Fitting a minibinder to a histidine kinase domain-containing protein

A surface made largely of loops poses a mixed chemical problem: exposed nonpolar groups lie among charged side chains and backbone atoms that need hydrogen bonds, and a binder must accommodate them all. Here the surface belongs to a histidine kinase domain-containing protein from Nitrosopumilus ureiphilus, and the binder is a helical protein of 90 residues.

Target sequence: MVFIRTSELRMITCDLKEIIKSSINEVRFPSDIKLYSSLESCVLQCDVMKIRGIITNILQNAVQAIGLKGEINISLEEDTDYAIIKITDSGPGIPDENIEQIFEPMFTTKDEGTGLGLASCKQFLEMHNGSIAVNNNPTAFTIKLPKIRSESI

Starting binder: SMQQRLDRGPFDEDKLQRFVDGYAWNIVRLEEQLAEFARRREAGEPSDPEFEAELEAEAQQRYDLYRRELPLLRVKLEEVKAEKAAAERQ

The predicted pose of the binder on its target:
Amino acid sequence: MVFIRTSELRMITCDLKEIIKSSINEVRFPSDIKLYSSLESCVLQCDVMKIRGIITNILQNAVQAIGLKGEINISLEEDTDYAIIKITDSGPGIPDENIEQIFEPMFTTKDEGTGLGLASCKQFLEMHNGSIAVNNNPTAFTIKLPKIRSESI
Amino acid sequence: SMQQRLDRGPFDEDKLQRFVDGYAWNIVRLEEQLAEFARRREAGEPSDPEFEAELEAEAQQRYDLYRRELPLLRVKLEEVKAEKAAAERQ
């Protein structure tokens, strides 16, 4: 198991919209899978490579779940405190009784030949003081990252 | 490996049952995906046959993994059930 310390993140100021666009460009989508995006500009501090890798892995997982024909929606919105990324796919979903297990380190990381390392994704997001959650019907991953806030006088 | 992962953790019956059910569900889903990949390939439908062949190969690898590992999970689950039943008779 790789042990990652919070002090090892390479935090820089970035526009999360551009990171998401980079992840979208990295993924190869089957022609019958339609990608829809709705991205607001959102400047914050993050480790760009870690966040890009997380988004790319979730998008690849969505393609695998759909297979040949379907839809993926990715949105970036913000509220007062957080940037909120939502990635929804039209795949068959995750049984409700398995929702809690997909982030478990003992069964989700290092799985041979399958799966996204979602335990690692969760760990990296927690190191950013953020979070990841999943809901069904449709399958939707929600990522929250704290925004840079300035209350200048 | 699956056996190494099973050796590492304490597992309860409910957790193992959920993993067995998840593997079984994924096997059914992958059978459906593989059948559709094969149908399209035989009908000449792919617009990008090399890319679709890569996707089919990836689905096949995941299917083979689940098929190989599910029996190991089922054996472990039955062991845990037997231990629980023996303890309840005490």
């Amino acid at each position: 198991m790789v042990f990652i310390r919070t002090s090892e993140l390479r935090m820089i100021t970035c526009d999360l919209k551009e990171i998401i666009k980079s992840s979208i460009n990295e993924v190869r989508f089957p022609s019958d899978i339609k990608l829809y995006s709705s991205l607001e500009s959102c400047v914050l501090q993050c480790d760009v490579m870690k966040i890009r890798g997380i988004i790319t892995n979730i998008l690849q997982n969505a393609v695998q779940a759909i297979g040949l024909k379907g839809e993926i929606n990715i949105s970036l919105e913000e509220d007062t405190d957080y940037a909120i990324i939502k990635i929804t796919d039209s795949g068959p979903g995750i049984p409700d009784e398995n929702i809690e297990q997909i982030f478990e380190p003992m069964f989700t990381t290092k799985d041979e030949g399958t799966g996204l390392g979602l335990a690692s994704c969760k760990q990296f997001l927690e190191m950013h003081n953020g979070s990841i959650a999943v809901n069904n019907n449709p399958t939707a991953f929600t990522i929250k990252l704290p925004k840079i806030r300035s209350e200048s006088i | 490996s699956m056996q190494q992962r099973l050796d590492r953790g304490p597992f309860d019956e409910d957790k193992l049952q959920r993993f067995v059910d998840g593997y079984a569900w994924n096997i059914v889903r992958l059978e459906e995906q593989l059948a559709e990949f094969a149908r399209r390939r035989e009908a000449g439908e792919p617009s990008d046959p090399e890319f679709e062949a890569e996707l089919e190969a990836e689905a096949q690898q995941r299917y083979d993994l689940y098929r190989r590992e599910l029996p190991l999970l089922r054996v472990k689950l039955e062991e845990v059930k037997a231990e629980k039943a023996a303890a309840e008779r005490q």

The structures and all effects on binding are computational predictions, not measurements. At the start, the binder's second helix runs from target Gln101 past Pro92 to Leu68, while its third helix meets the target loop around Pro30. Each trial makes mutations in the working design, the best binder so far.

Trial 1 combines Arg5Trp, Arg18Lys and Phe51Val, and predicted affinity falls sharply. Beforehand, Arg5 in the first helix pairs with target Asp111, Arg18 in the second hydrogen-bonds to target Glu97 and Asn98, and Phe51 in the third covers target Arg28, Phe29 and Pro30. The mutant cannot be placed reliably, so its contacts are unknown and no single mutation can be blamed.

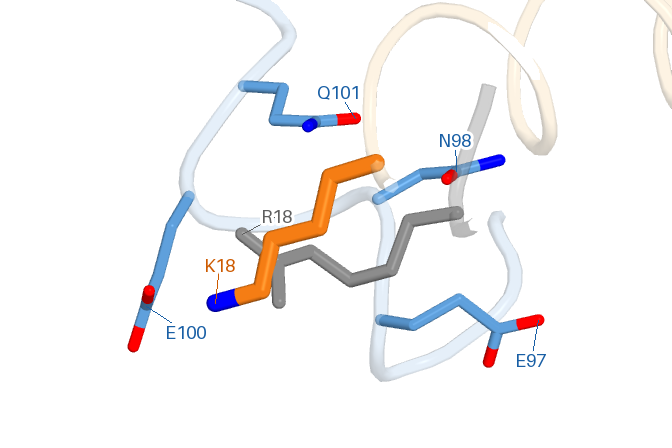
Arg18Lys beside target Glu97, Asn98 and Gln101, with the old side chain gray, the new one orange and target residues blue. Here and below, any dashes link polar atoms that lie close in one sampled model; only those that persist from model to model count as bonds in the text.

Trial 2, with Gly9Leu, Arg40Lys and Phe51Glu, ranks lower. Leu9 gains a contact with target Met106, and Lys40 stays against target Leu68. Glu51 keeps target Pro30 and hydrogen-bonds to Ser31, but gives up Arg28 and Phe29. Binder Glu52 also leaves Leu68 and sits near the like charge of target Asp32. Lost packing and repulsion may outweigh the gains.

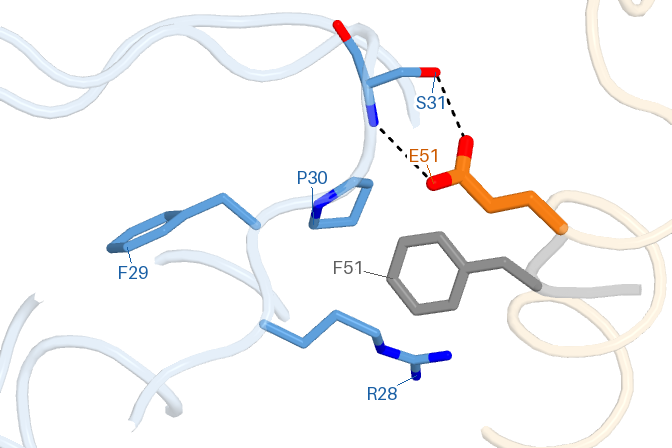
Phe51Glu with target Arg28, Phe29, Pro30 and Ser31.

Trial 3 makes Asn26Tyr in the second helix, and predicted binding is stronger. The asparagine has no steady partner, and the tyrosine only grazes target Ile94 and Ile102. A larger ring may fill space better, although such light contacts hardly explain the gain. Tyr26 enters the working design.

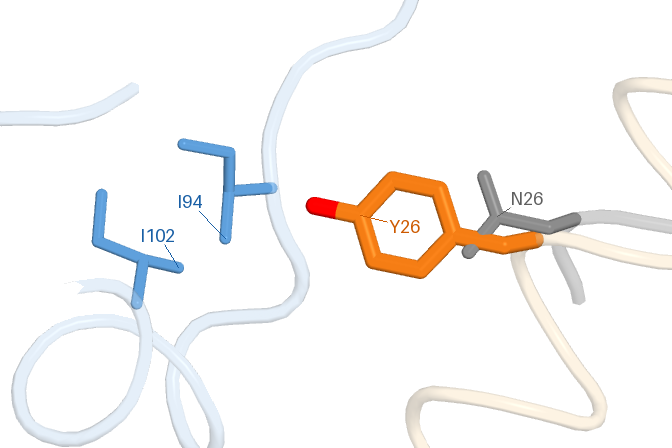
Asn26Tyr with target Ile94 and Ile102.

In trial 4, Asp48Val is predicted to bind worse. Asp48, in the loop before the third helix, forms a salt bridge with target Arg28, whereas valine finds no lasting contact. Losing the charge pair is the likely cost.

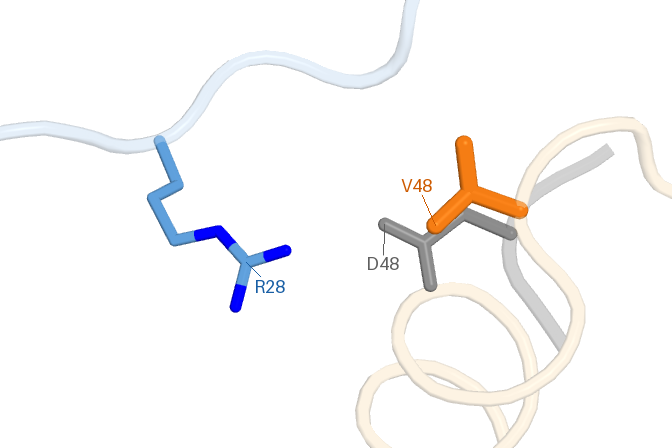
Asp48Val with target Arg28.

Trial 5, Arg18Asn, leaves predicted affinity about level. Asparagine preserves the contacts with target Glu97 and Asn98 and adds a hydrogen bond to Gln101, suggesting that a long, positive side chain is unnecessary here. A tie leaves the working design unchanged.

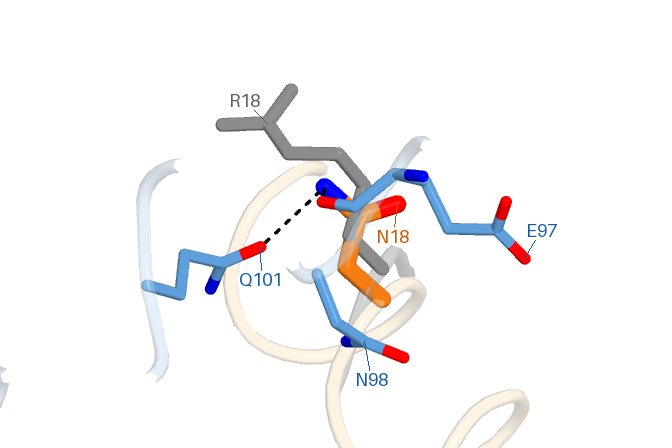
Arg18Asn with target Glu97, Asn98 and Gln101.

Trial 6 brings Met2Phe, Arg29Lys and Phe51Tyr, and predicted binding is weaker. Binder position 2 moves from target Met106 to Phe107, and Lys29 remains on target Pro92. Tyr51 retains the ring's packing and adds a hydrogen bond to the backbone of target Arg28. These contacts offer no clear reason for the loss.

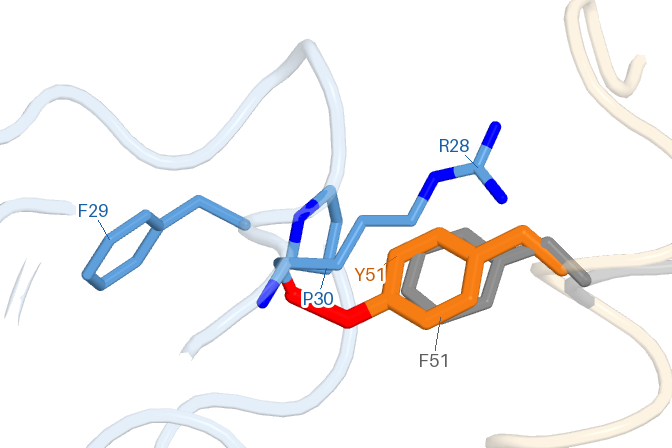
Phe51Tyr with target Arg28, Phe29 and Pro30.

Trial 7, Glu54Tyr in the third helix, ranks far lower. The glutamate only brushes target Arg28, but the tyrosine lies against target Met49 and Lys50, with the binder docked differently. An exposed aromatic ring at the rim may favor a competing arrangement.

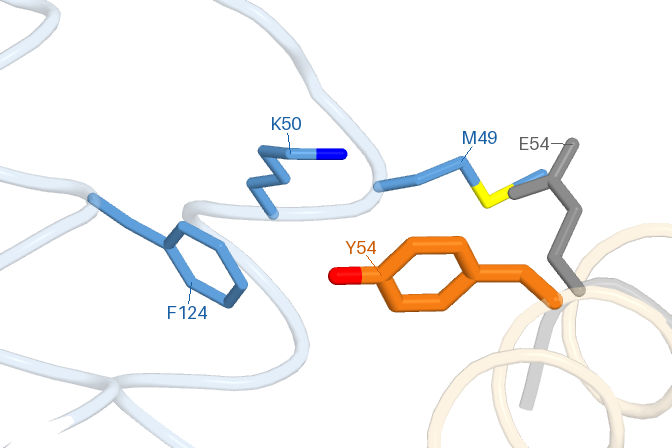
Glu54Tyr with target Met49, Lys50 and Phe124, the old binder overlaid on the new pose.

Trial 8 combines Arg18Lys, Phe19Tyr and Leu65Ala, and predicted affinity rises. Tyr19, in the second helix, still rests on target Gln101, Met106 and Phe107, and now hydrogen-bonds to Glu104. A ring tipped with a hydroxyl plausibly suits a nonpolar patch bordered by an acid. Lys18 loses a hydrogen bond to the backbone of target Glu97, Ala65 still touches target Thr109, and binder Arg5 gains a bond to the backbone of target Thr108. The credit cannot be divided, and all three mutations are carried forward.

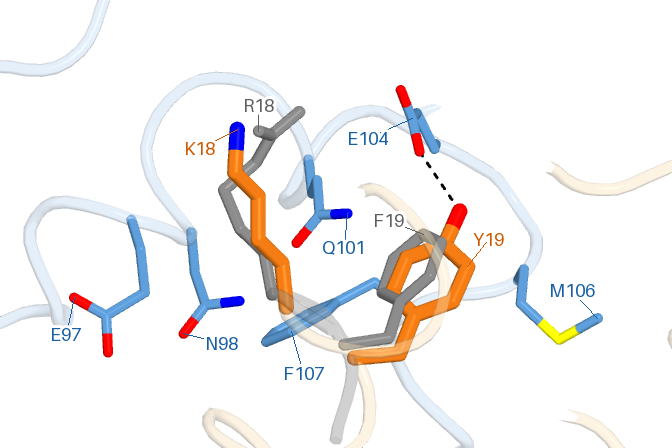
Phe19Tyr and Arg18Lys with target Glu97, Gln101, Glu104, Met106 and Phe107.

With Ala65Arg in trial 9, predicted affinity falls. From the third helix, the arginine keeps the contact with target Thr109 and bonds to its backbone, but binder Arg5 loses its bond to target Thr108. The two arginines may compete for one stretch of loop.

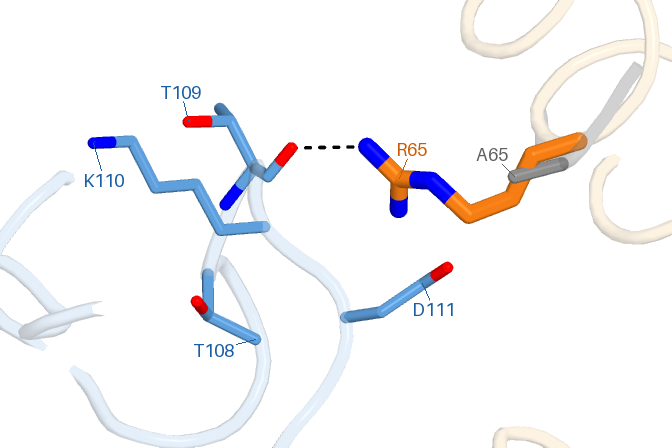
Ala65Arg with target Thr108, Thr109, Lys110 and Asp111.

Trial 10 makes Glu36Ser, Leu55Ile and Arg62Phe, and predicted binding is much weaker. Position 36 remains marginal to target Leu68, and position 55 stays on target Pro30. Phe62 keeps arginine's contact with target Gln64 and also reaches Lys110. A nonpolar ring may suit those polar neighbors poorly, and isoleucine favors helices less than leucine, but the contacts do not account for so large a drop.

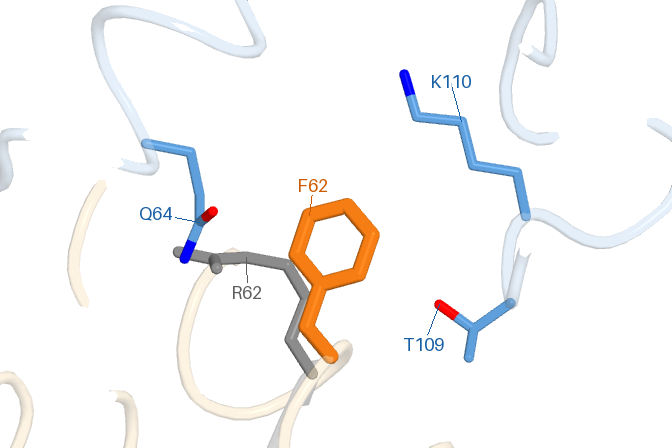
Arg62Phe with target Gln64, Thr109 and Lys110.

In trial 11, Asp21Asn is predicted to bind better. Asp21, in the second helix, holds a negative charge close to target Glu97. Asparagine is nearly the same size but neutral, and donates a hydrogen bond to that glutamate. Exchanging repulsion for attraction probably explains the gain, and Asn21 joins the working design.

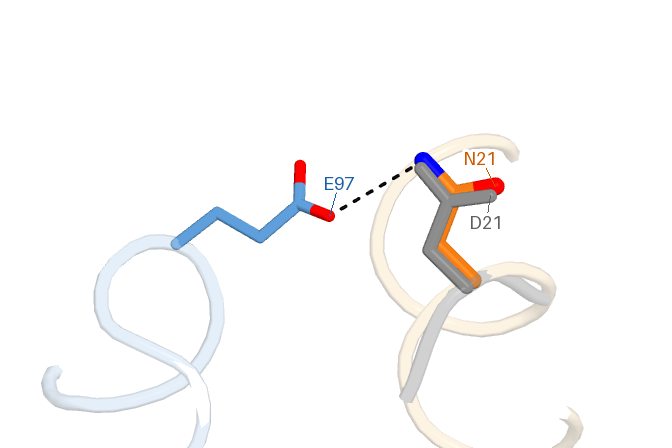
Asp21Asn with target Glu97.

Trial 12, Glu69Arg in the third helix, ranks about the same. Where glutamate scarcely reaches target Thr109, arginine lies against it, bonds to the Thr108 backbone and pairs with Asp111. The cost of ordering and dehydrating a flexible, charged side chain may cancel these additions.

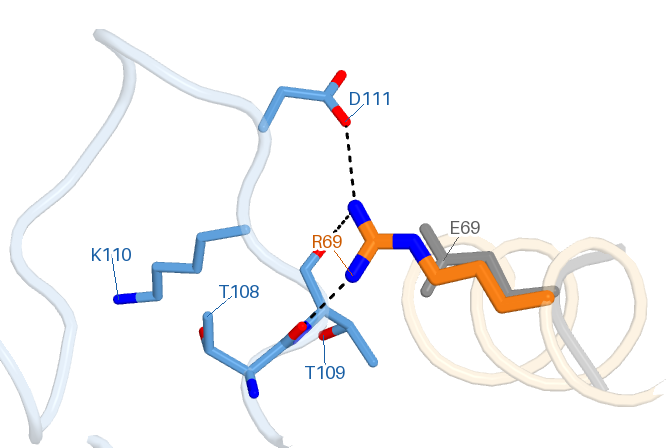
Glu69Arg with target Thr108, Thr109 and Asp111.

Tyr66Gln, in trial 13, makes little difference to predicted affinity. This third-helix position loses its contact with target Thr109, and binder Tyr26 comes off target Pro95. Neither contact seems essential, but without a gain the working design keeps Tyr66.

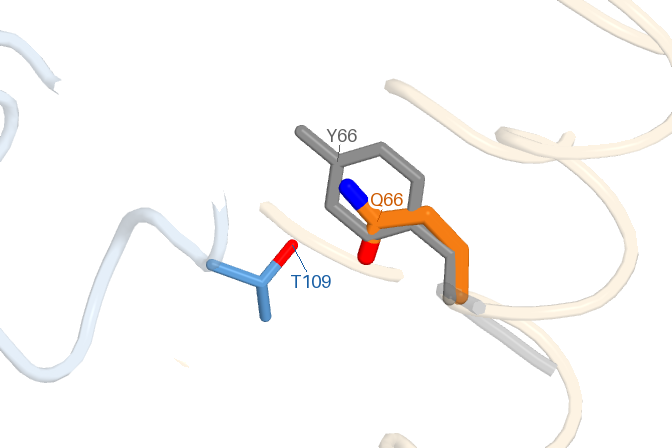
Tyr66Gln with target Thr109.

Trial 14 joins Gln33Met, Phe51Glu and Leu55Glu, and predicted affinity falls steeply. Met33 touches target Gly67 but lacks glutamine's hydrogen bonds to the backbone of Gln64 and Ala65. Glu51 pairs with target Arg28 and bonds to Ser31, yet loses Phe29, and both new acids lie on Pro30. Lost backbone bonds and charges against a nonpolar ring could each contribute.

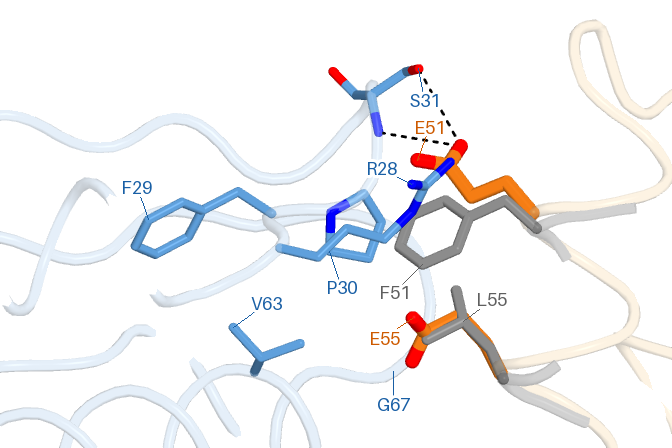
Phe51Glu and Leu55Glu with target Arg28, Phe29, Pro30 and Ser31.

Trial 15 makes Ser47Asp, and predicted binding is essentially unchanged. Either side chain only skims target Ser31, so this loop position appears peripheral.

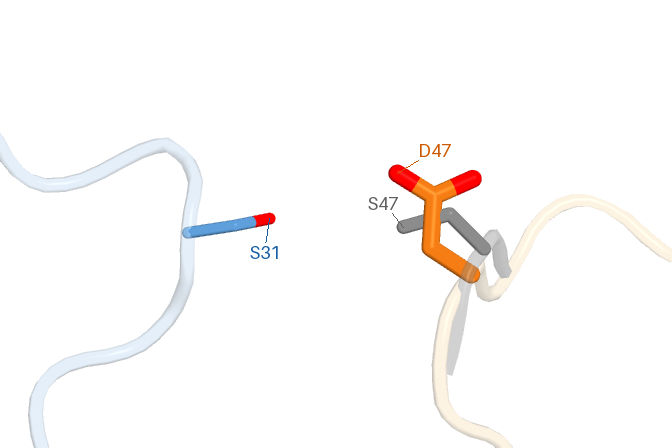
Ser47Asp with target Ser31.

Trial 16, Met2Tyr in the first helix, ranks level with the working design. Both side chains rest on target Met106, and the ring apparently adds nothing.

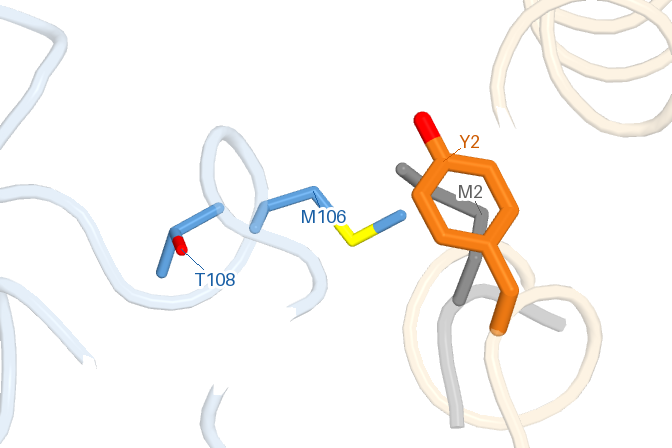
Met2Tyr with target Met106 and Thr108.

In trial 17, Tyr26Leu is predicted to bind far worse. In the working design, Tyr26 lies against target Pro95 and Phe107. Leucine holds no steady contact, and the binder shifts. Since asparagine also ranks below tyrosine, the position seems to need the ring's reach or shape more than nonpolar character alone.

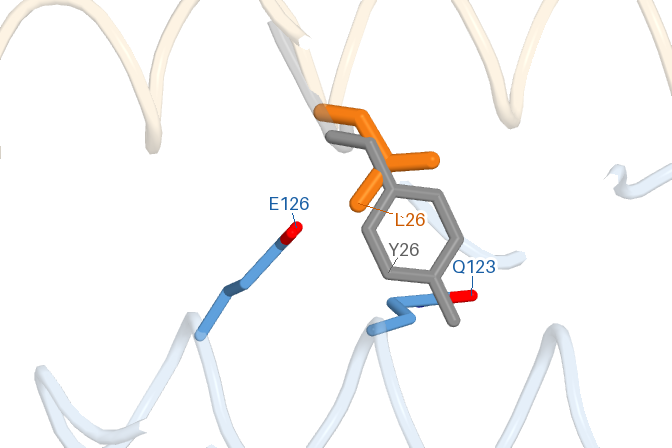
Tyr26Leu with target Gln123 and Glu126, the old binder overlaid on the new pose.

The best design overall comes from trial 11 and carries Arg18Lys, Phe19Tyr, Asp21Asn, Asn26Tyr and Leu65Ala. It ranks far higher than the start, with a confidently predicted interface.

Final binder: SMQQRLDRGPFDEDKLQKYVNGYAWYIVRLEEQLAEFARRREAGEPSDPEFEAELEAEAQQRYDAYRRELPLLRVKLEEVKAEKAAAERQ

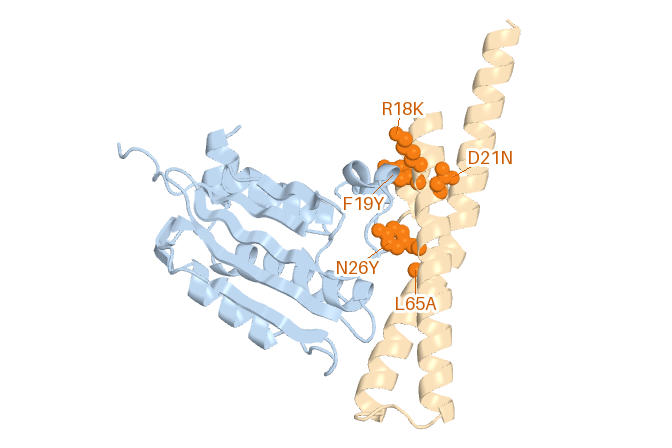
The final complex, with the target pale blue, the binder pale orange and side chains that differ from the start as orange spheres.

For this target, the predictions favor a second helix that presents aromatic rings to target Pro95, Met106 and Phe107. Single mutations support tyrosine at binder position 26, a neutral hydrogen-bond donor at 21 facing target Glu97, and an acid at 48, although its salt bridge is not among the final contacts. Evidence for binder Tyr19, for Gln33 against the target backbone, for Arg62, and for nonpolar Phe51 and Leu55 over target Pro30 comes only from combined mutations. Binder positions 18, 47, 66 and 69 allow some variation.

The predictions disfavor an acid beside target Glu97, leucine at binder position 26, tyrosine at 54, arginine at 65 and, less certainly, acids over target Pro30. An added hydrogen bond or salt bridge does not by itself ensure a rise in predicted affinity.